# Side-chain swaps in a nanobody modelled against a DUF2007 domain

The starting design was a 116-residue nanobody, modelled with all three of its CDR loops against a DUF2007 domain-containing protein from a Chitinophagaceae bacterium. No binder described here was made or assayed, and every structure and binding effect is a prediction.

Target sequence: MEKDWVMVYKTKSPFEAELVKGMLKENEIESVIINQRDSSYGVFGEAYVYVYKDFSEKALQLIQETETQ

Starting nanobody: QVQLQESGGGLVQAGGSLRLSCVASGRVSSNAVFVWFRQAPGKERKFVAAIMRGVIVYAESVKGRFTISRDNAKNTVHLQMNSLKPEDTAVYYCHSYRLITRPDYWGKGTQVTVSS

Here is the predicted structure of the unmutated complex.
Amino acid sequence: MEKDWVMVYKTKSPFEAELVKGMLKENEIESVIINQRDSSYGVFGEAYVYVYKDFSEKALQLIQETETQ
Amino acid sequence: QVQLQESGGGLVQAGGSLRLSCVASGRVSSNAVFVWFRQAPGKERKFVAAIMRGVIVYAESVKGRFTISRDNAKNTVHLQMNSLKPEDTAVYYCHSYRLITRPDYWGKGTQVTVSS
Repeated sequence: MEKDWVMVYKTKSPFEAELVKGMLKENEIESVIINQRDSSYGVFGEAYVYVYKDFSEKALQLIQETETQ
Repeated sequence: QVQLQESGGGLVQAGGSLRLSCVASGRVSSNAVFVWFRQAPGKERKFVAAIMRGVIVYAESVKGRFTISRDNAKNTVHLQMNSLKPEDTAVYYCHSYRLITRPDYWGKGTQVTVSS
């Protein structure tokens, strides 16, 4: 089984990426945050949250569930 | 629709404490993000602390001094501010939204002034 990282969330707010990472960890999903800080074109820094491909569907579901009661 | 109301600001001496509250009226999901921002005169609004369910993030400048908490039963978020410094002087705003849909709810702000 191939273990690739896929992006499940992106944001212009670094604290949001940390919130998402924390929520995924509470649900047993490890994630990494990649920040675009040092691009000469990247005055608009973004943070990306990545998970292993095997967990991507569950991670997306958990993120979507933040929209429900 | 949701309205947010901050309270608990005031004048305090350096080293003192204040506790801010943000009360939401209307329907707010337990999964909503709550964020405290602050804005000093003539400066841009800056992130202070955020909470989503049990996950908490702080700005580096307030770690160890400020504590955010949420009381879902009362639809209230608190910011306990200890060891206050003059540079903490600002209007503190409560902000709430959902990660995807992002309805934009802001409070009117509460003034915190820390004297030397």

Residues are numbered sequentially along each chain, not by an antibody scheme. The binder's Val35, Phe37, Phe47, Ala50 and Val57 surrounded the target's Phe15, while CDR2 covered Leu19 and Met23 on the same helix. CDR3 reached the target's Tyr9, Glu16 and Glu67, and CDR1 met its C-terminal end. Each round altered the best design so far, called the parent.

## 1. G54K and R98Q

The G54K and R98Q swaps, compared with the parent, were predicted to preserve affinity. In CDR2, Lys54 only grazed the target's Glu26, as glycine had. In CDR3, Gln98 kept a hydrogen bond to the backbone of the target's Glu67 but lost arginine's packing and salt bridge there, suggesting that this charge pair was dispensable. The parent was retained.

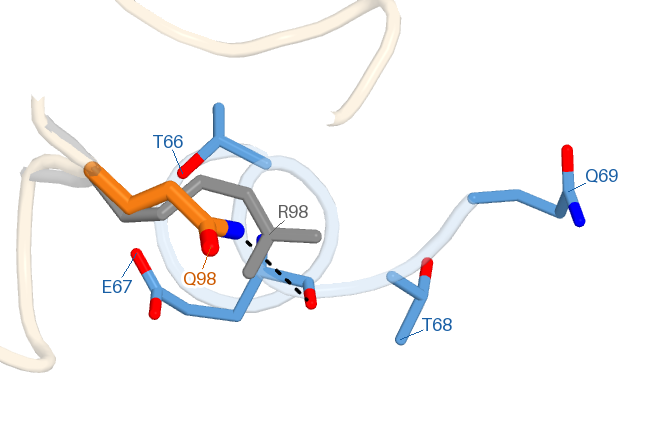
R98Q beside target residues Thr66 to Gln69, with the old side chain in gray, the new in orange and the target's residues in blue. Here and below, any dashes link polar atoms that lie close in one sampled model; the discussion ignores those that don't recur across predictions.

## 2. S29G

The modelled interaction between the target and the S29G variant was essentially unaffected. Ser29 in CDR1 had lightly brushed the target's Thr66, Thr68 and Gln69, and glycine brushed only Gln69. The binder's Asn31 traded a hydrogen bond to the Thr68 backbone for packing against Gln69. Serine apparently contributed little in this parent, which stayed in place.

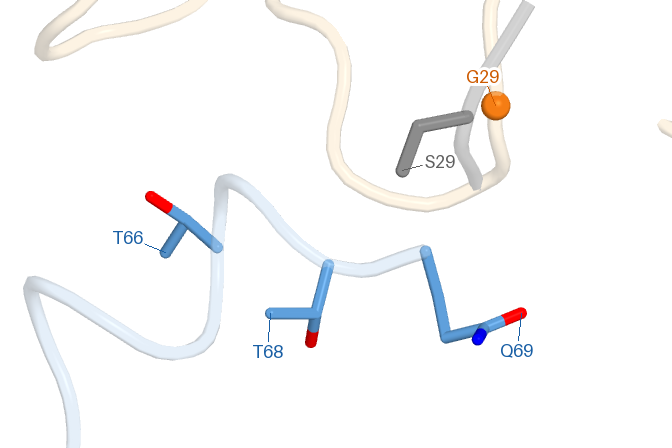
S29G near the target's Thr66, Thr68 and Gln69.

## 3. A50P and V55L

Judged against the parent, the predicted hold of the A50P and V55L variant was looser. Both CDR2 positions lost the target's Leu19: Pro50 kept only Phe15, and Leu55 lay against Gly22, Met23 and Glu26. The binder's Phe37 also left Phe15. Poorer cover of these hydrophobic residues may explain the decline, though neither swap was tried alone. Both were dropped.

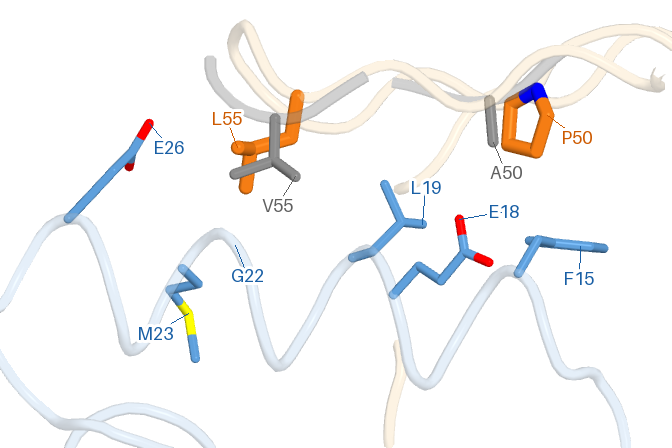
A50P and V55L beside the target's Phe15, Leu19, Gly22, Met23 and Glu26.

## 4. V55Y and L99H

With V55Y and L99H, the nanobody was expected to bind far less strongly. Val55 had rested on the target's Leu19, Gly22 and Met23, and Leu99 in CDR3 had nestled among Tyr9, Glu16, Val20 and Thr66. The variant could not be placed reliably, so its contacts are unknown. Aromatic rings may have fitted one or both sites poorly, and the parent stood.

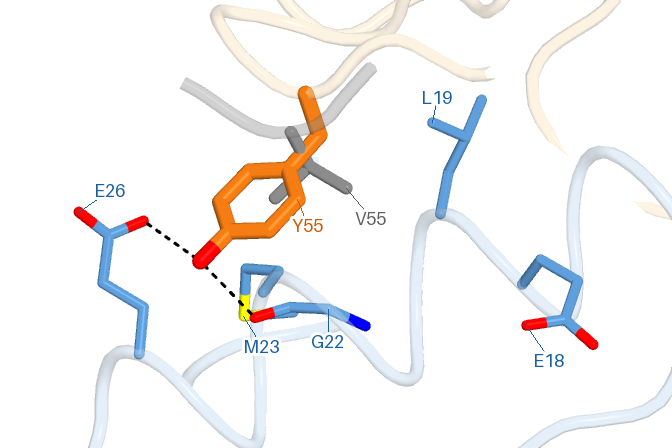
V55Y with the target's Glu18, Leu19, Gly22, Met23 and Glu26.

## 5. N31G and T101S

Together, N31G and T101S were predicted to enhance affinity. Gly31 gave up asparagine's hydrogen bonds to the backbone of the target's Glu65 and Thr68. In exchange, the binder's Ser29 bonded to the Thr66 backbone and Arg53 settled against that residue, perhaps because glycine let CDR1 rearrange. In CDR3, Ser101 kept threonine's backbone and side-chain bonds to the target's Glu67. This variant became the parent.

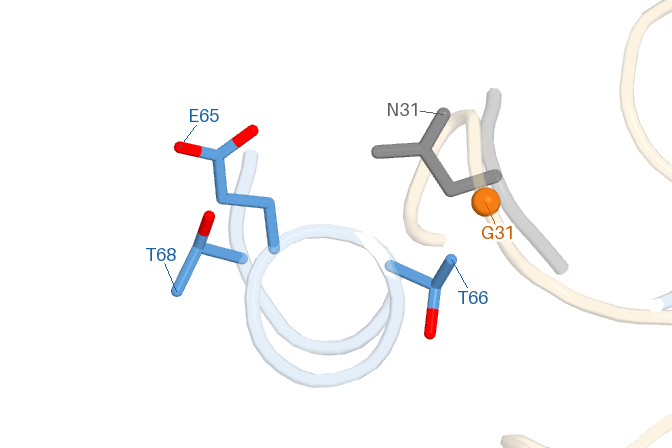
N31G beside the target's Glu65, Thr66 and Thr68.

## 6. S29A and G31R

The computed interaction suffered under S29A and G31R. Arg31 gained packing, a salt bridge and a hydrogen bond around the target's Glu65. However, Ala29 lacked the hydroxyl that had bonded to the target's Thr66 backbone, and the binder's Arg53 lost Thr66 too. The new charge pair apparently did not repay these losses, and neither swap was kept.

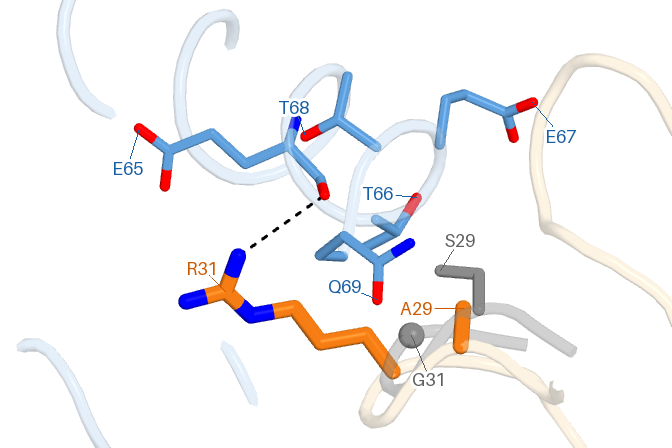
S29A and G31R along target residues Glu65 to Gln69.

## 7. G31A and S101V

The G31A and S101V variant had a much looser predicted hold than the parent. Ala31 pressed against the target's Thr66, which the binder's Ser29 and Arg53 both left. Val101 kept its backbone bond to the target's Glu67 but had no hydroxyl to offer the carboxylate, and the binder's Leu99 lost its bond to Tyr9. Either swap could have been responsible, and both were discarded.

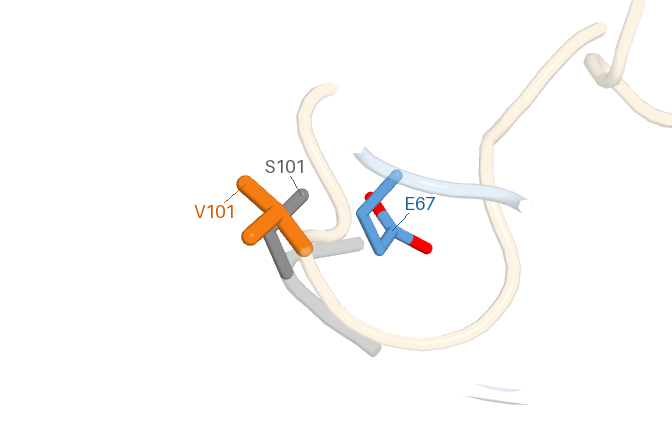
S101V next to the target's Glu67.

## 8. L99M and R102I

Carrying L99M and R102I, the binder was expected to bind much more weakly. Met99 reached further, to the target's Leu19 and Val20, but lost the backbone bond to Tyr9. Ile102 made no lasting contact, whereas arginine had hydrogen-bonded to Tyr9 and formed a salt bridge with Glu16. Extra hydrophobic contact seemingly could not replace this polar network, so the parent remained.

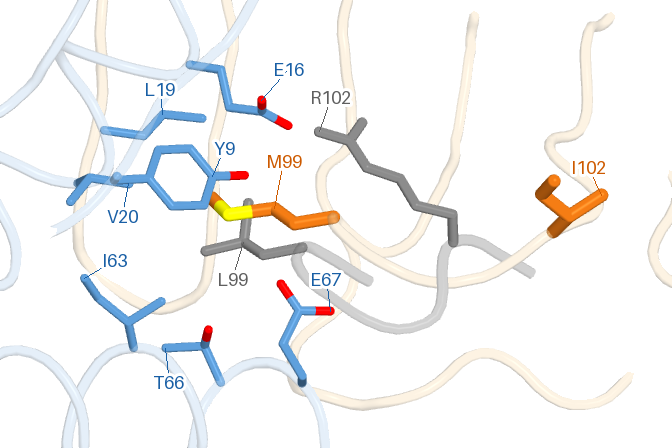
L99M and R102I among target residues including Tyr9, Glu16, Leu19 and Val20.

## 9. I51Y and L99Y

I51Y and L99Y were predicted to reduce affinity sharply. Ile51 in CDR2 had only skimmed the target's Leu19, while Leu99 had lain against Tyr9 and Glu16, its backbone bonded to Tyr9 and Glu67. No trustworthy pose emerged. As in round 4, a ring at position 99 may have been hard to accommodate, although the accompanying swap again clouded the cause. The variant was set aside.

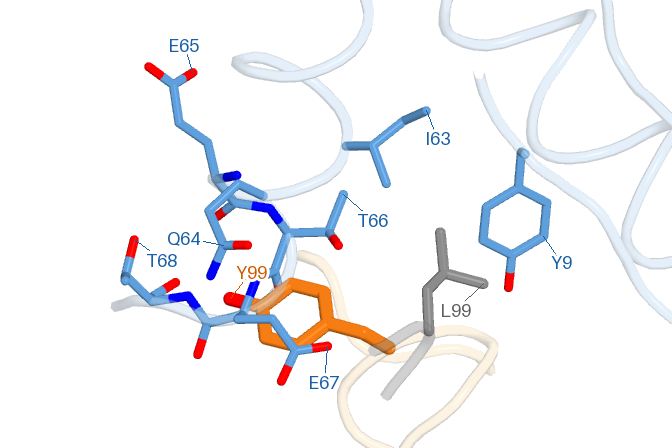
L99Y, with the variant laid onto the earlier design's pose, beside the target's Tyr9 and Ile63 to Thr68.

## 10. S101R

The modelled interaction suffered greatly from S101R alone. Although arginine might seem a natural partner for the target's Glu67, it kept only the backbone bond and lost the one made by serine's side chain. Its neighbour Arg102 also lost the target's Tyr9 and Glu16. This suggested that a small hydroxyl suited the site better than a long cation, and serine was retained.

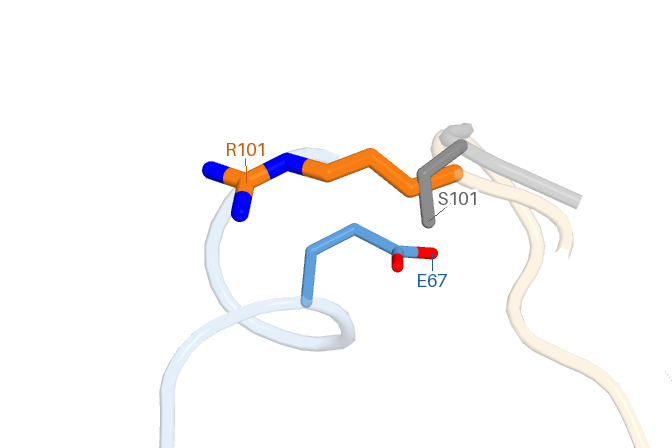
S101R next to the target's Glu67.

## 11. G31N and I100G

With G31N and I100G, the predicted hold was far looser than the parent's. Ile100 in CDR3 had leaned on the target's Ile63 and Glu67 and bonded to Glu67 through its backbone, and glycine lost these contacts. Asn31 reached the target's Thr66 and Gln69, but the binder's Ser29 and Arg53 left Thr66. Since the swap at 31 reversed part of round 5, the lost isoleucine cannot take all the blame. Neither was adopted.

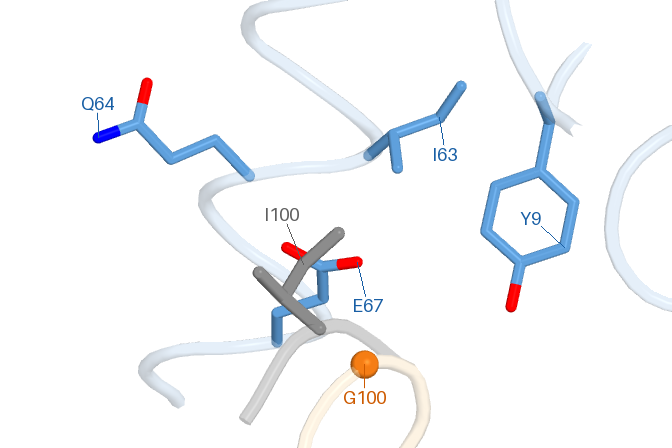
I100G with the target's Tyr9, Ile63, Gln64 and Glu67.

## 12. S29T

With S29T, the nanobody was expected to bind more strongly. Threonine gave up serine's bond to the target's Thr66 backbone and instead lay against Thr68 and Gln69, while the binder's Arg53 gained a hydrogen bond to the Gln69 backbone. The added methyl group plausibly helped to seat the target's C-terminal end. The swap was carried forward.

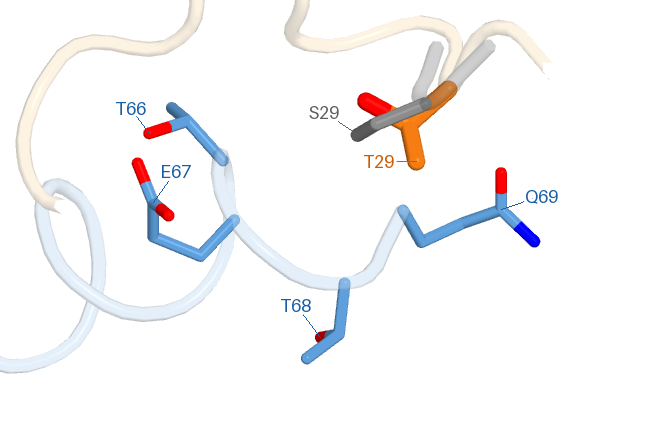
S29T beside target residues Thr66 to Gln69.

## 13. S30T

S30T was predicted to leave affinity about where it was. Ser30 in CDR1 had hydrogen-bonded to the backbone of the target's Gln69, whereas threonine made no persistent contact. That bond to the flexible end of a chain was presumably worth little. The parent was unchanged.

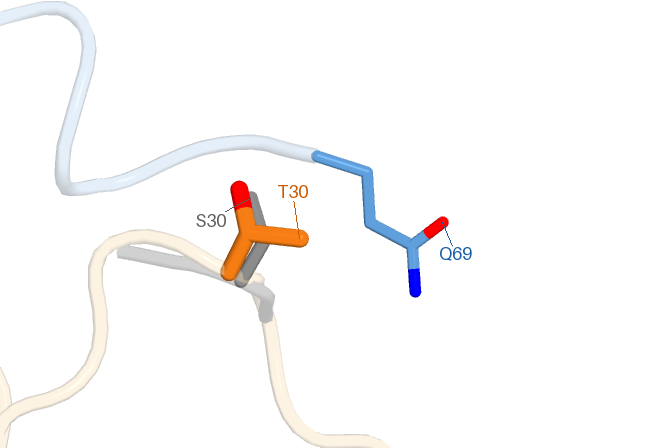
S30T near the target's Gln69.

## 14. S30L and R53H

The computed interaction of the S30L and R53H variant was poorer than the parent's. Leu30 lay against the target's Gln69 and bonded to it backbone to backbone. In CDR2, the shorter His53 lost arginine's contacts with both Thr66 and Gln69. Lost reach at position 53 is a reasonable but unisolated explanation, and both swaps were dropped.

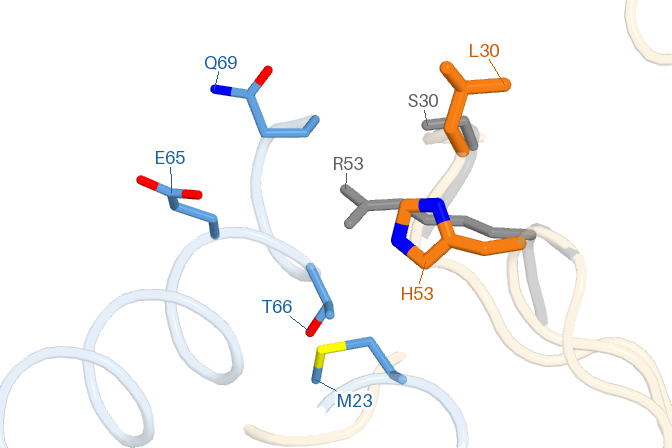
S30L and R53H with the target's Met23, Glu65, Thr66 and Gln69.

## 15. M52I and G54S

Judged against the parent, the M52I and G54S variant had a firmer predicted hold. Ile52 kept the target's Leu19 and exchanged Met23 for Thr66. Ser54 hydrogen-bonded to the target's Glu26, which glycine had scarcely reached, and the binder's Val55 now lay against Glu26 too. Some packing was lost elsewhere, but the new hydroxyl, the branched side chain or both apparently outweighed it. This design became the parent.

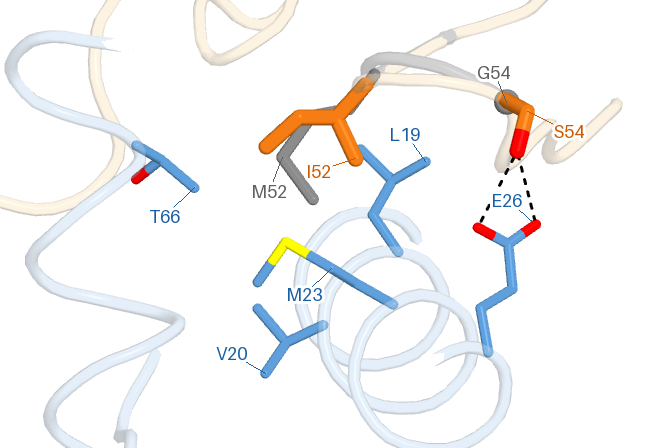
M52I and G54S with the target's Leu19, Val20, Met23, Glu26 and Thr66.

## 16. S101T

After S101T, the binder was expected to bind just as strongly. Threonine kept serine's hydrogen bonds to the target's Glu67 and added some packing. The two hydroxyl residues thus appeared interchangeable, which pointed to N31G as the likelier source of the gain in round 5. Serine stayed.

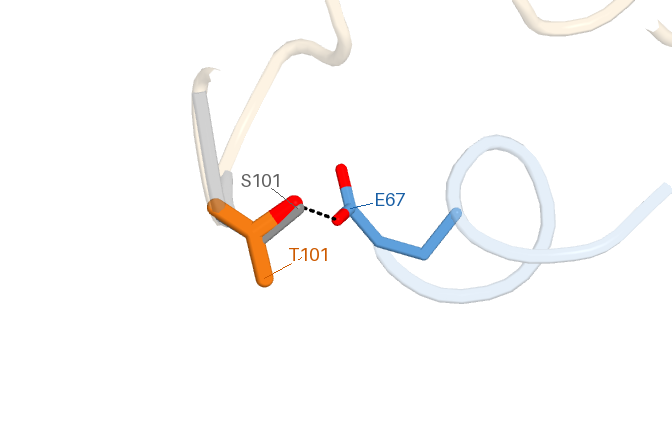
S101T beside the target's Glu67.

## 17. A32T and Y97N

A32T and Y97N were predicted to preserve affinity. Thr32 in CDR1 lost alanine's faint contact with the target's Thr66, and Asn97 in CDR3 gave up tyrosine's packing and hydrogen bond with Glu16. Elsewhere, the binder's Arg102 gained a bond to the target's Thr11, and Leu99 traded its Glu67 bond for packing against Thr66. These shifts may have balanced out, and the parent was kept.

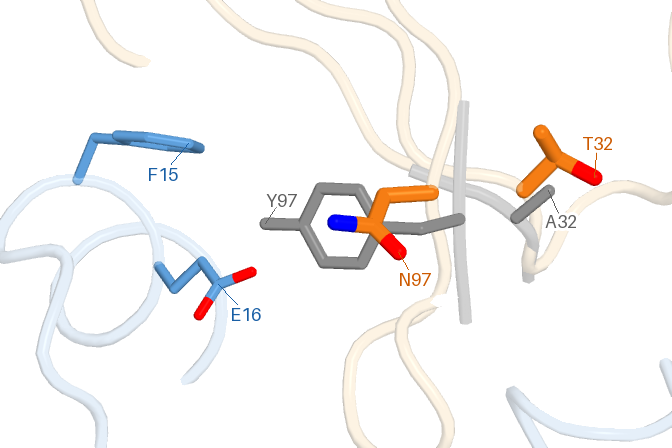
A32T and Y97N with the target's Phe15 and Glu16.

## 18. I51V and S101T

The modelled interaction was largely unaffected by I51V and S101T. Val51, like isoleucine, lay at the fringe of the target's Leu19, and Thr101 behaved as in round 16. Shortening this marginal side chain therefore seemed to cost nothing, but it did not displace the parent.

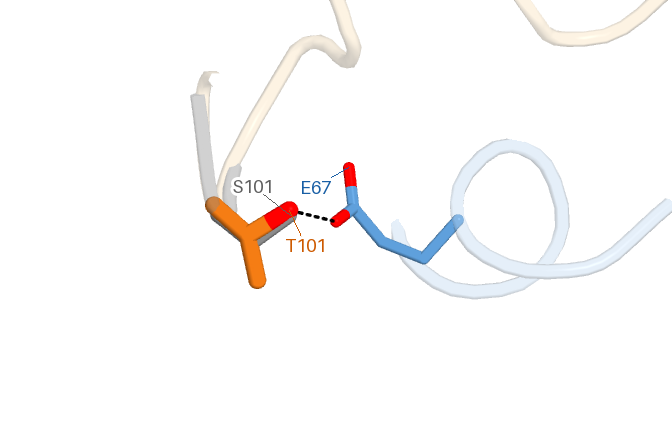
S101T with the target's Glu67.

## 19. L99P and S101Y

The predicted hold of the L99P and S101Y variant was far looser than the parent's, and no dependable pose was found. Leu99 and Ser101 had both bonded to the target's Glu67. Proline lacks a backbone NH, and tyrosine carries its hydroxyl much further out than serine, so either could have disrupted this arrangement. Both were rejected.

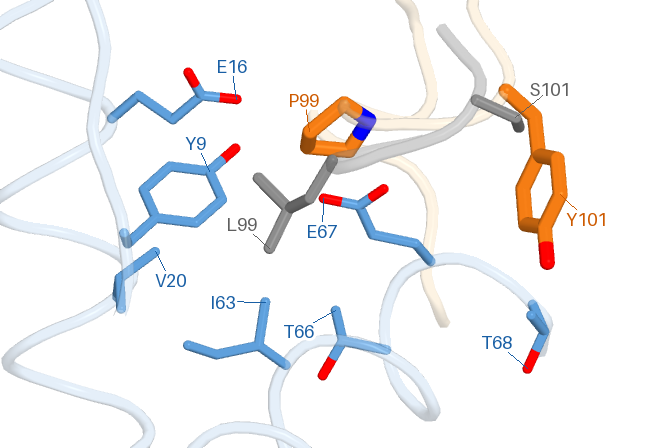
L99P and S101Y among target residues including Tyr9, Glu16, Val20 and Glu67.

## The final design and what the target favors

The best design was that of round 15, carrying S29T, N31G, M52I, G54S and T101S. Its modelled interface was confident, and it was predicted to bind far better than the start.

Final nanobody: QVQLQESGGGLVQAGGSLRLSCVASGRVTSGAVFVWFRQAPGKERKFVAAIIRSVIVYAESVKGRFTISRDNAKNTVHLQMNSLKPEDTAVYYCHSYRLISRPDYWGKGTQVTVSS

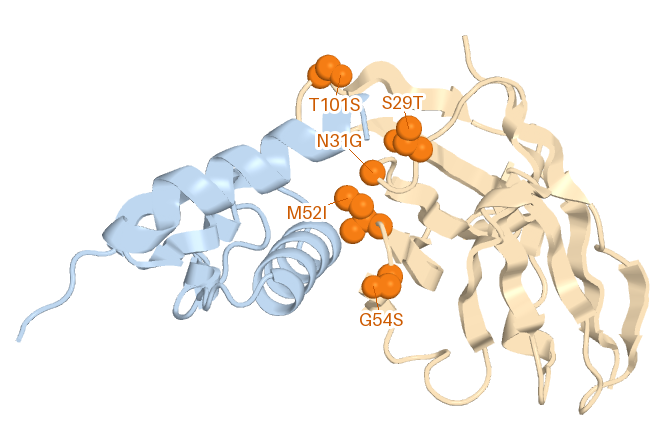
The whole final complex, with the target in pale blue, the binder in pale orange and the side chains that differ from the start as orange spheres.

The predictions favored hydrophobic cover for the target's Phe15 and Leu19, supplied by the binder's Val35, Phe37, Phe47, Ala50, Ile52, Val55 and Val57. In CDR3, they favored aliphatic Leu99 and Ile100, with backbones bonded to the target's Glu67, a small hydroxyl at 101 for the same glutamate, and Arg102 for Tyr9 and Glu16. At the rim, they favored threonine at 29, glycine at 31 and the long Arg53 near the target's C-terminus, with serine at 54 facing Glu26. The binder's positions 97 and 98 appeared more forgiving.

The predictions argued against rings at 99, larger side chains at 55, and bulky or nonpolar ones at 101, and against giving up Ile100 or Arg102, although most of that evidence came from paired swaps. Adding positive charge beside the target's glutamates never brought a predicted gain, whereas small residues that fitted closely featured in every improvement.